Side-chain swaps in a minibinder against a Bacillota acyltransferase

The target is an acyltransferase from Bacillota, possibly a single domain of it: MEWNSKKTTKIVLKGNIELSEHVSIGQGSAIEVSAGAELFLGKGFNCTGNTTIIVKHKISFLENVLVSWNTLFMDSDSHTIYNGKGEILNEGRPIVIHKNVWIGCNTTVLKGVVIQEGCIVGANSVLNKKIEKERCVIVGNPGRVVKENIDWKYEVPLLEE

The starting binder is a 63-residue miniprotein: MKIKFHKDENGDVEVETEDTKVKAKAKRKDGRIKLSVYEAKNITSDELNEIIDAAFAKMKELQ

Computed backbone of the complex, before any changes:
Amino acid sequence: MEWNSKKTTKIVLKGNIELSEHVSIGQGSAIEVSAGAELFLGKGFNCTGNTTIIVKHKISFLENVLVSWNTLFMDSDSHTIYNGKGEILNEGRPIVIHKNVWIGCNTTVLKGVVIQEGCIVGANSVLNKKIEKERCVIVGNPGRVVKENIDWKYEVPLLEE
Amino acid sequence: MKIKFHKDENGDVEVETEDTKVKAKAKRKDGRIKLSVYEAKNITSDELNEIIDAAFAKMKELQ
């Protein structure tokens, strides 16, 4: 069975996208970059498909980030909340995904998230804050470190005999 | 998909599809090739990835 490579990737570009070498965007994805906003896709960035990236300020994916299908990245709530004095309560915050991060399918990454080098985010996670540790497994809603001192590689695991 | 390249005086390469769906510029920055996309309309993933690969291949030819 082949993935349907003919699904449209929707791009609404009023800001900037900067790409490095070996970037691949999977089908059915959506990328929106607002005026004055920036999206950086580092070398080897790969999203499998149905990835939505909504940039109102700044989202950076560094080197060798793997994003599985049905994922969402938003550095803003998209709509403004005001207090009784007309002040904004829910300002956007940049997202940074450091190198060699693997983000599992059906995961949501919200404003202000920073994921350090070498981490794995488990499937069906919701991340809403900076995670300080490198080379760890992050799972859940909200995302929490559940394993430390790990490494991951693209290679398909061998079938257990 | 037909992709046009235009090299400027600085060694940067303007990248544009014939149907004007995509406009981008490839440049060298700190010894690395970067591609800045500033227009993209109604393209498939295959089309986008093809444009990305072609731009980087073109820049490597011009080294």
């Amino acid at each position: 069975m082949e993935w349907n490579s003919k699904k449209t990737t929707k791009i609404v570009l009023k800001g900037n996208i900067e790409l490095s070498e070996h970037v691949s965007i999977g089908q059915g994805s959506a990328i929106e970059v607002s005026a004055g906003a920036e999206l950086f896709l580092g070398k080897g960035f790969n999203c499998t498909g149905n990835t939505t990236i909504i940039v109102k300020h700044k989202i950076s994916f560094l080197e060798n980030v793997l994003v599985s299908w049905n994922t969402l990245f938003m550095d803003s709530d998209s709509h403004t909340i005001y207090n009784g004095k007309g002040e904004i309560l829910n300002e956007g915050r940049p997202i940074v995904i450091h190198k060699n991060v693997w983000i599992g399918c059906n995961t949501t990454v919200l404003k202000g998230v920073v994921i350090q080098e070498g981490c794995i985010v488990g499937a069906n996670s919701v991340l809403n804050k900076k995670i300080e540790k490198e080379r760890c497994v992050i799972v859940g809603n909200p995302g929490r470190v559940v394993k430390e001192n790990i490494d991951w590689k693209y290679e398909v695991p061998l079938l257990e005999e | 998909m037909k992709i046009k390249f235009h090299k400027d005086e600085n060694g940067d390469v303007e990248v544009e599809t014939e149907d004007t769906k995509v406009k981008a510029k490839a440049k060298r920055k700190d010894g690395r090739i970067k591609l800045s996309v500033y227009e993209a309309k109604n393209i498939t993933s295959d089309e986008l990835n093809e444009i990305i690969d072609a731009a980087f291949a073109k820049m490597k030819e011009l080294q």

All structures and binding outcomes described here are computational predictions, not measurements.

With S36V/V37I/E39K, all in the binder's fourth strand, predicted affinity increases over the starting sequence. V36 rests against target N16 and E18, where serine only grazed I17 and E18. I37 keeps valine's contact with target L13 and its backbone hydrogen bond to I17, while position 39 stays peripheral. Fuller side-chain contact may explain the gain, though no swap is isolated. This becomes the working design.

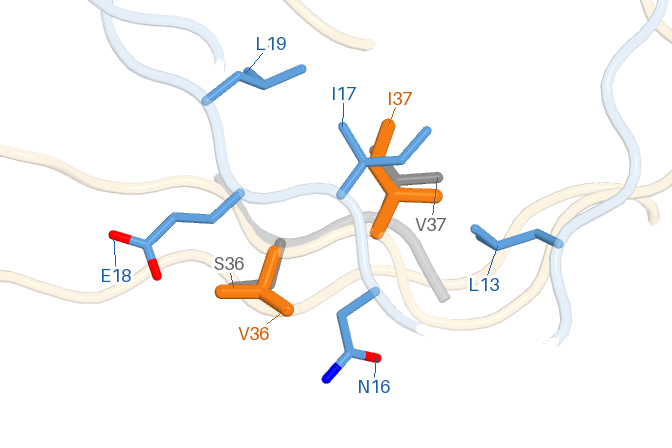
V37I and S36V beside target L13, N16, I17, E18 and L19, with old side chains gray, new ones orange and target residues blue. The close-ups each come from a single predicted structure, whose polar contacts are dashed; the text counts only contacts that most of the models share.

I33P/I43V, in the same strand, is predicted to boost binding. P33 sits against target E21, whereas isoleucine only brushed L19 and S20, and V43 preserves the contact with target I11. Binder K29 also gains a salt bridge to target E18, so the benefit may be partly indirect. Both swaps are carried forward.

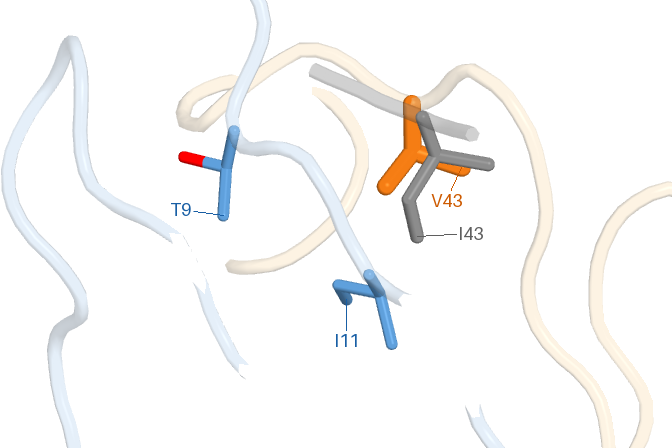
I43V with target T9 and I11.

V36I/A40F/D46E makes the modelled interaction weaker. The larger strand residues I36 and F40 reach only their predecessors' partners, target N16 and E18 for one and I11 for the other. In the first helix, E46 loses aspartate's contact with target S5. Binder I37 gains target L19, but L48 leaves target I11 and F56 leaves L19, suggesting that added bulk disturbs the helix's fit. The swaps are dropped.

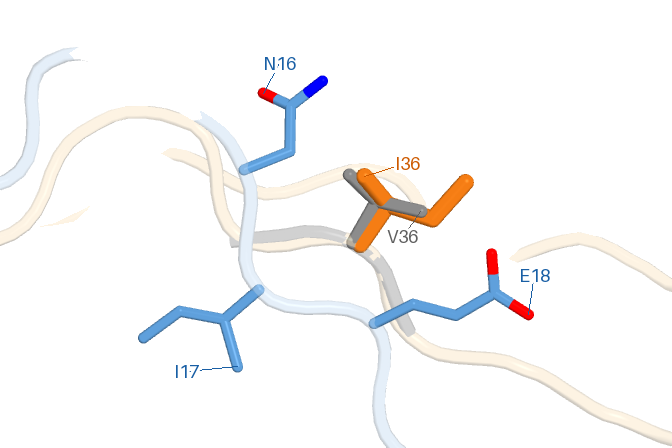
V36I with target N16, I17 and E18.

For L35S/I52V/F56E, predicted binding is much weaker, and the binder cannot be placed with confidence. In the working design, strand residue L35 and helix residues I52 and F56 all touch target L19. Making them smaller or polar probably dismantles a shared hydrophobic cluster, and E56 may also repel target E21. None is kept.

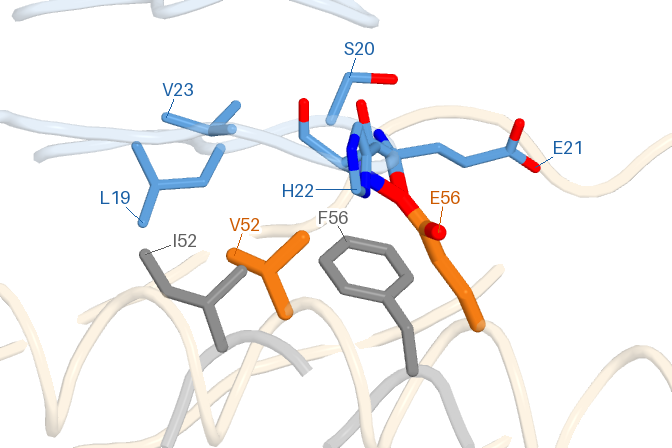
F56E and I52V with target L19, S20, E21 and V23.

I37E alone is predicted to diminish binding sharply, again leaving no reliable model of the complex. Isoleucine lies against target L13 while its backbone pairs with I17. Glutamate would put a charge among nonpolar side chains, where shedding its water is likely to be costly. The working design retains I37.

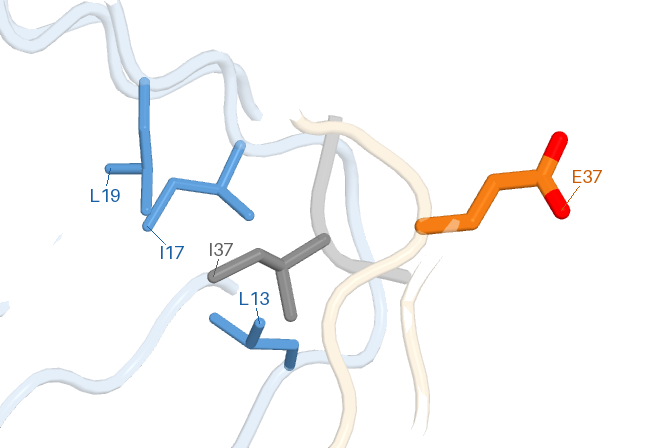
I37E with target L13, I17 and L19.

Predicted affinity under the strand swaps K34N/Y38I decreases. Binder K34 hydrogen-bonds to target S20, whereas the shorter N34 touches and hydrogen-bonds to E18 instead. I38, like tyrosine, only skims the target near L13 and N16. Giving up the S20 bond or the aromatic ring could be responsible, and both swaps are set aside.

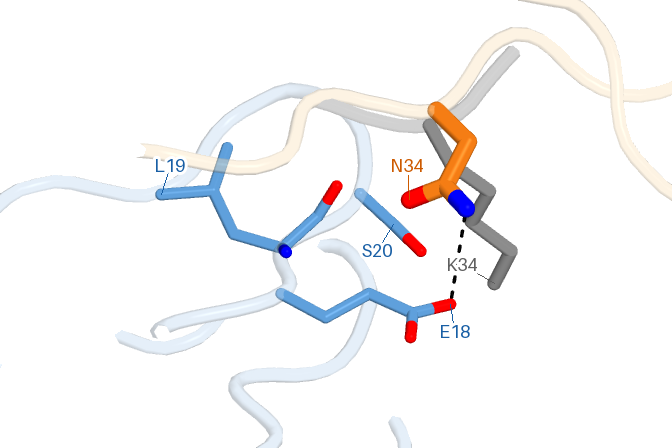
K34N with target E18, L19 and S20.

F56Y adds just a hydroxyl to the helix, and the modelled interaction gets much weaker. Y56 still meets target S20 and E21, but it hydrogen-bonds to the backbone of L19 in place of phenylalanine's nonpolar contact with that residue. Binder P33 also loses target E21. Accommodating the hydroxyl apparently costs more than the new bond returns, so F56 stays.

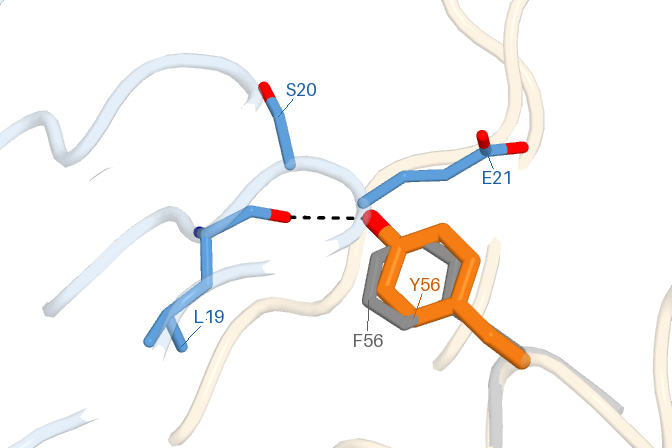
F56Y with target L19, S20 and E21.

K21R/Y38W leaves predicted affinity essentially unchanged. Position 21, in a binder loop, has no persistent target contact as either lysine or arginine. W38 grazes target L13, G15 and N16, just as tyrosine does. The pair is not adopted.

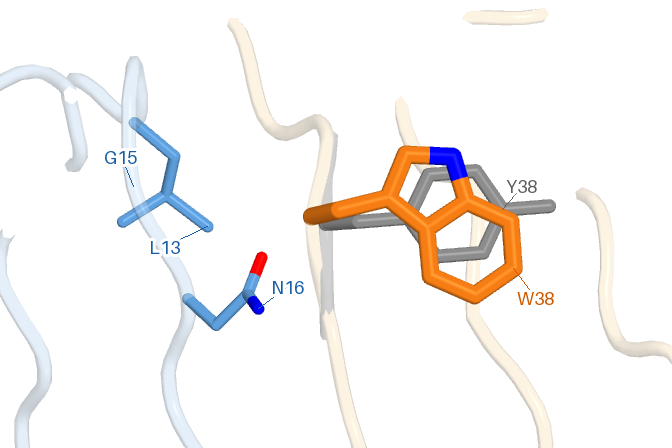
Y38W with target L13, G15 and N16.

K34H/L35E is predicted to be very harmful. H34 loses lysine's hydrogen bond to target S20 and only brushes L19. E35 keeps the backbone pairing and side-chain contact with target L19, but now presses a carboxylate against a leucine, and the binder shifts on the target. That mismatch is a plausible cause, although the histidine may contribute. Neither swap is kept.

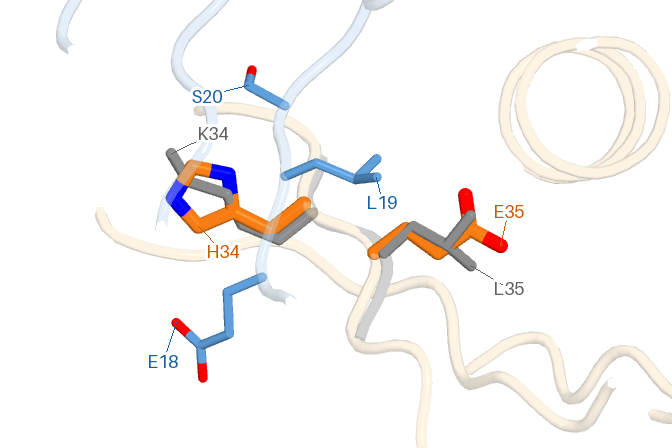
L35E and K34H with target E18, L19 and S20.

With K29N/N42S/T44N, predicted affinity decreases steeply. In the binder's third strand, neutral N29 cannot maintain lysine's salt bridge to target E18. S42 picks up faint contacts with target T9, K10 and I11, and loop residue N44 settles against target T8, but these apparently do not compensate. The lost charge pair is a likely contributor, though it is not tested separately. The working design stands.

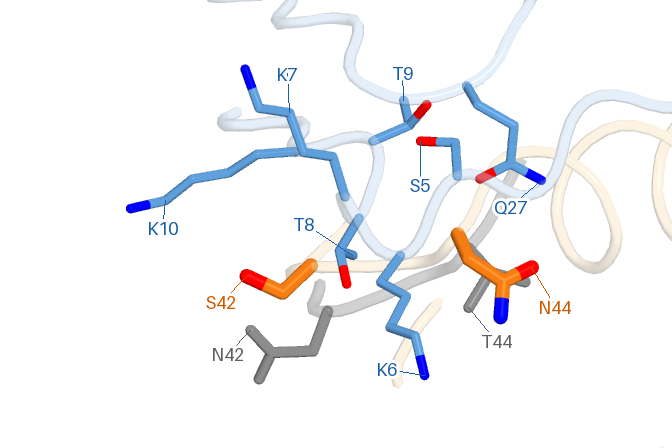
T44N and N42S with target K7, T8, T9 and K10.

When Y38W is made on its own, the modelled interaction gets stronger. The larger ring adds a glancing contact with target K14 to those with L13, G15 and N16, which hardly explains the gain. The earlier neutral result could mean that K21R offsets the benefit, but the contacts do not show how. W38 joins the working design.

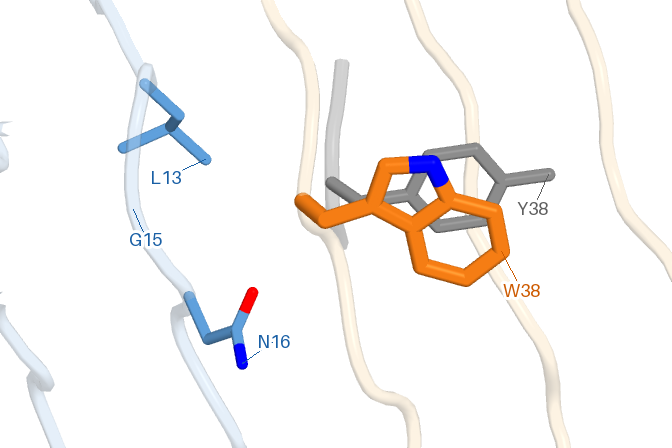
Y38W alone, with target L13, G15 and N16.

L35V/L48R is predicted to diminish binding greatly. V35 keeps its backbone pairing with target L19 but loses the side-chain contact. In the helix, R48 trades leucine's contact with target I11 for one with I25, and hydrogen-bonds to T9 and the I25 backbone. The backbone bonds from binder A40 to target L13 and from V43 to I11 disappear. The new polar contacts seem a poor exchange for nonpolar contact and strand pairing, and the swaps are discarded.

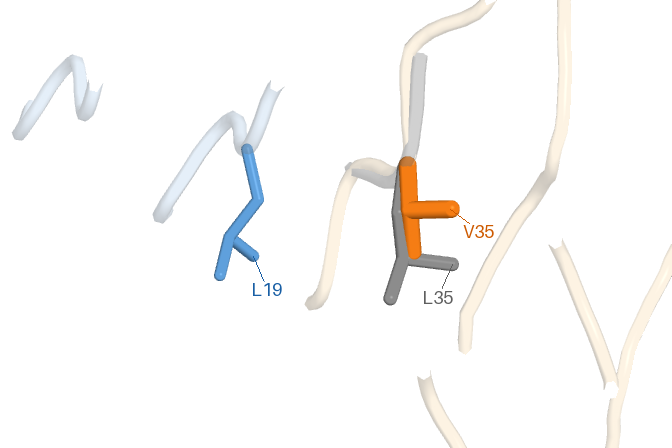
L35V with target L19.

Predicted binding with the helix swaps L48F/I52F is weaker. Both rings touch more of the target: F48 adds I17 to I11, and F52 adds V23 and I25 to L19. The contacts therefore do not explain the decline, although two large rings might crowd the space between helix and target. L48 and I52 remain.

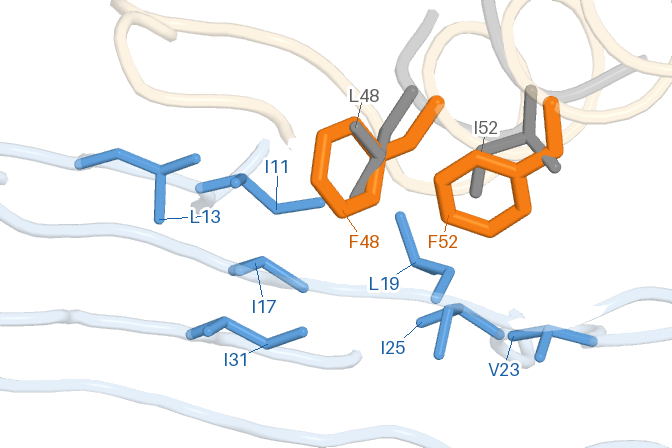
L48F and I52F with target I11, I17, L19, V23 and I25.

V36L/A40V/D46L is predicted to be harmful. L36 touches target N16 as well as E18, and L46 reaches target S5. However, V40 meets target I11 and gives up alanine's contact and backbone bond with L13. Binder I37 also loses target L13, and the backbone of V43 switches from target I11 to T9. The strand pairing seems to slip, perhaps because position 40 has little room. These swaps are not carried forward.

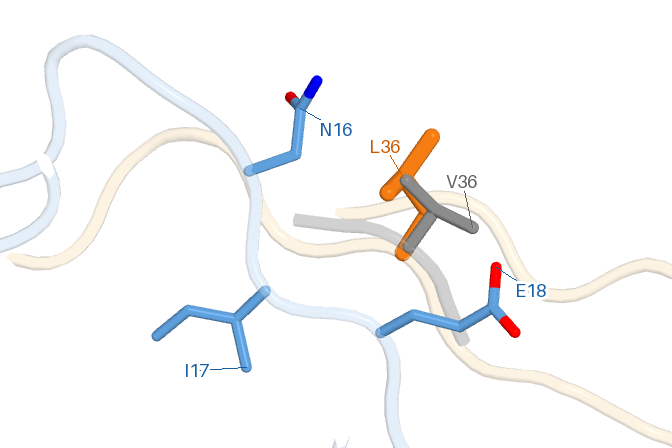
V36L with target N16, I17 and E18.

After L35I/I52E/F56Y, the modelled interaction gets far weaker, and no dependable binding arrangement emerges. All three binder positions normally touch target L19. F56Y is already very unfavorable by itself, and a charge at 52 probably compounds the problem, so little can be concluded about I35. The working design is unchanged.

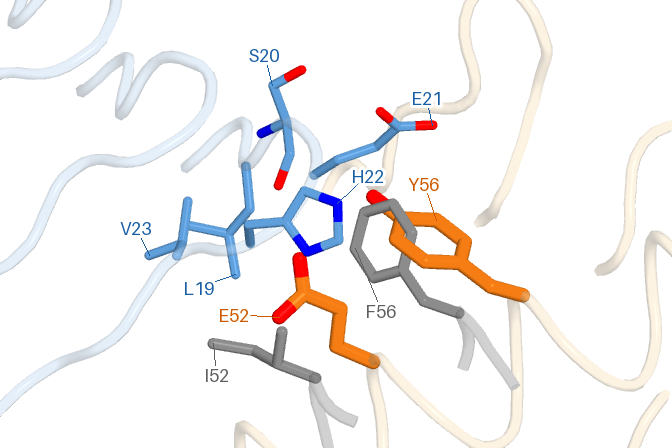
F56Y and I52E with target L19, S20, E21 and V23.

K41D/S45V is predicted to be helpful. Strand position 41 only grazes target I11 with either charge. At the start of the helix, V45 gives up serine's hydrogen bond to the target G26 backbone but extends its contact from I25 to Q27 and S29. Binder I37 gains target L19 as F56 loses it. Broader coverage of this target loop is a plausible explanation, though the charge reversal may also matter. Both swaps enter the working design.

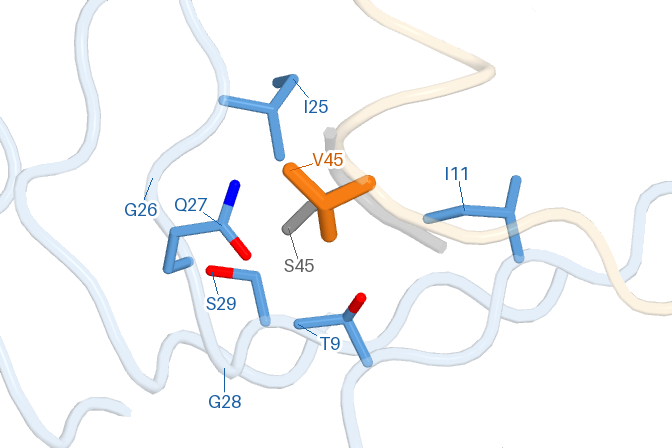
S45V with target I25, G26, Q27 and S29.

With I37V/L48F/E50R, predicted binding stays about the same. V37 retains target L13 and the backbone bond to I17 but loses side-chain contact with I17 and L19. F48 spreads from target I11 to L13, I17 and I25, while helix position 50 stays clear of the target. The larger ring may fill space vacated by the smaller strand residue. The swaps are not adopted.

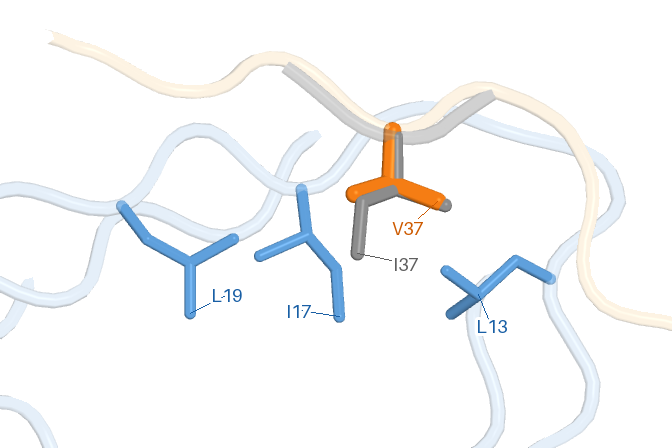
I37V with target L13, I17 and L19.

The best design overall carries I33P/S36V/V37I/Y38W/E39K/K41D/I43V/S45V, and its predicted binding is much stronger than that of the start, with a confidently modelled interface: MKIKFHKDENGDVEVETEDTKVKAKAKRKDGRPKLVIWKADNVTVDELNEIIDAAFAKMKELQ

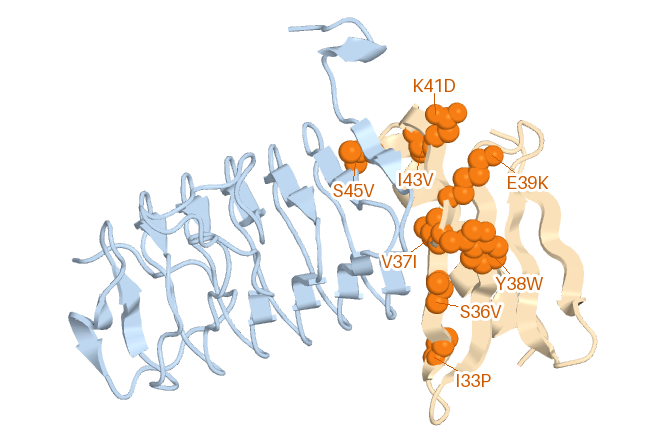
The final complex, with the target pale blue, the binder pale orange and side chains that differ from the start as orange spheres.

The predictions favor a binder that pairs a strand with the target's backbone at I11, L13, I17 and L19 and covers their nonpolar side chains with that strand and a helix. Binder L35, I37, L48 and I52 supply aliphatic cover, and phenylalanine is strongly preferred to tyrosine at 56, beside target S20 and E21. Around this core, the favored design has lysines at 29 and 34 for target E18 and S20, proline at 33 against E21, valine at 36 over N16 and E18, and valine at 45 on the I25–S29 loop. It keeps a small alanine at 40 and a peripheral tryptophan at 38.

The clearest things to avoid are glutamate at 37 and tyrosine at 56, each very harmful to predicted binding on its own. Designs that replace L35, put a charge at 48 or 52, remove K29 or K34, or enlarge positions 36 and 40 also score worse, though only combined swaps support this. Phenylalanine at 48 appears tolerable alongside a smaller residue at 37, but extra contacts or hydrogen bonds do not by themselves raise predicted affinity.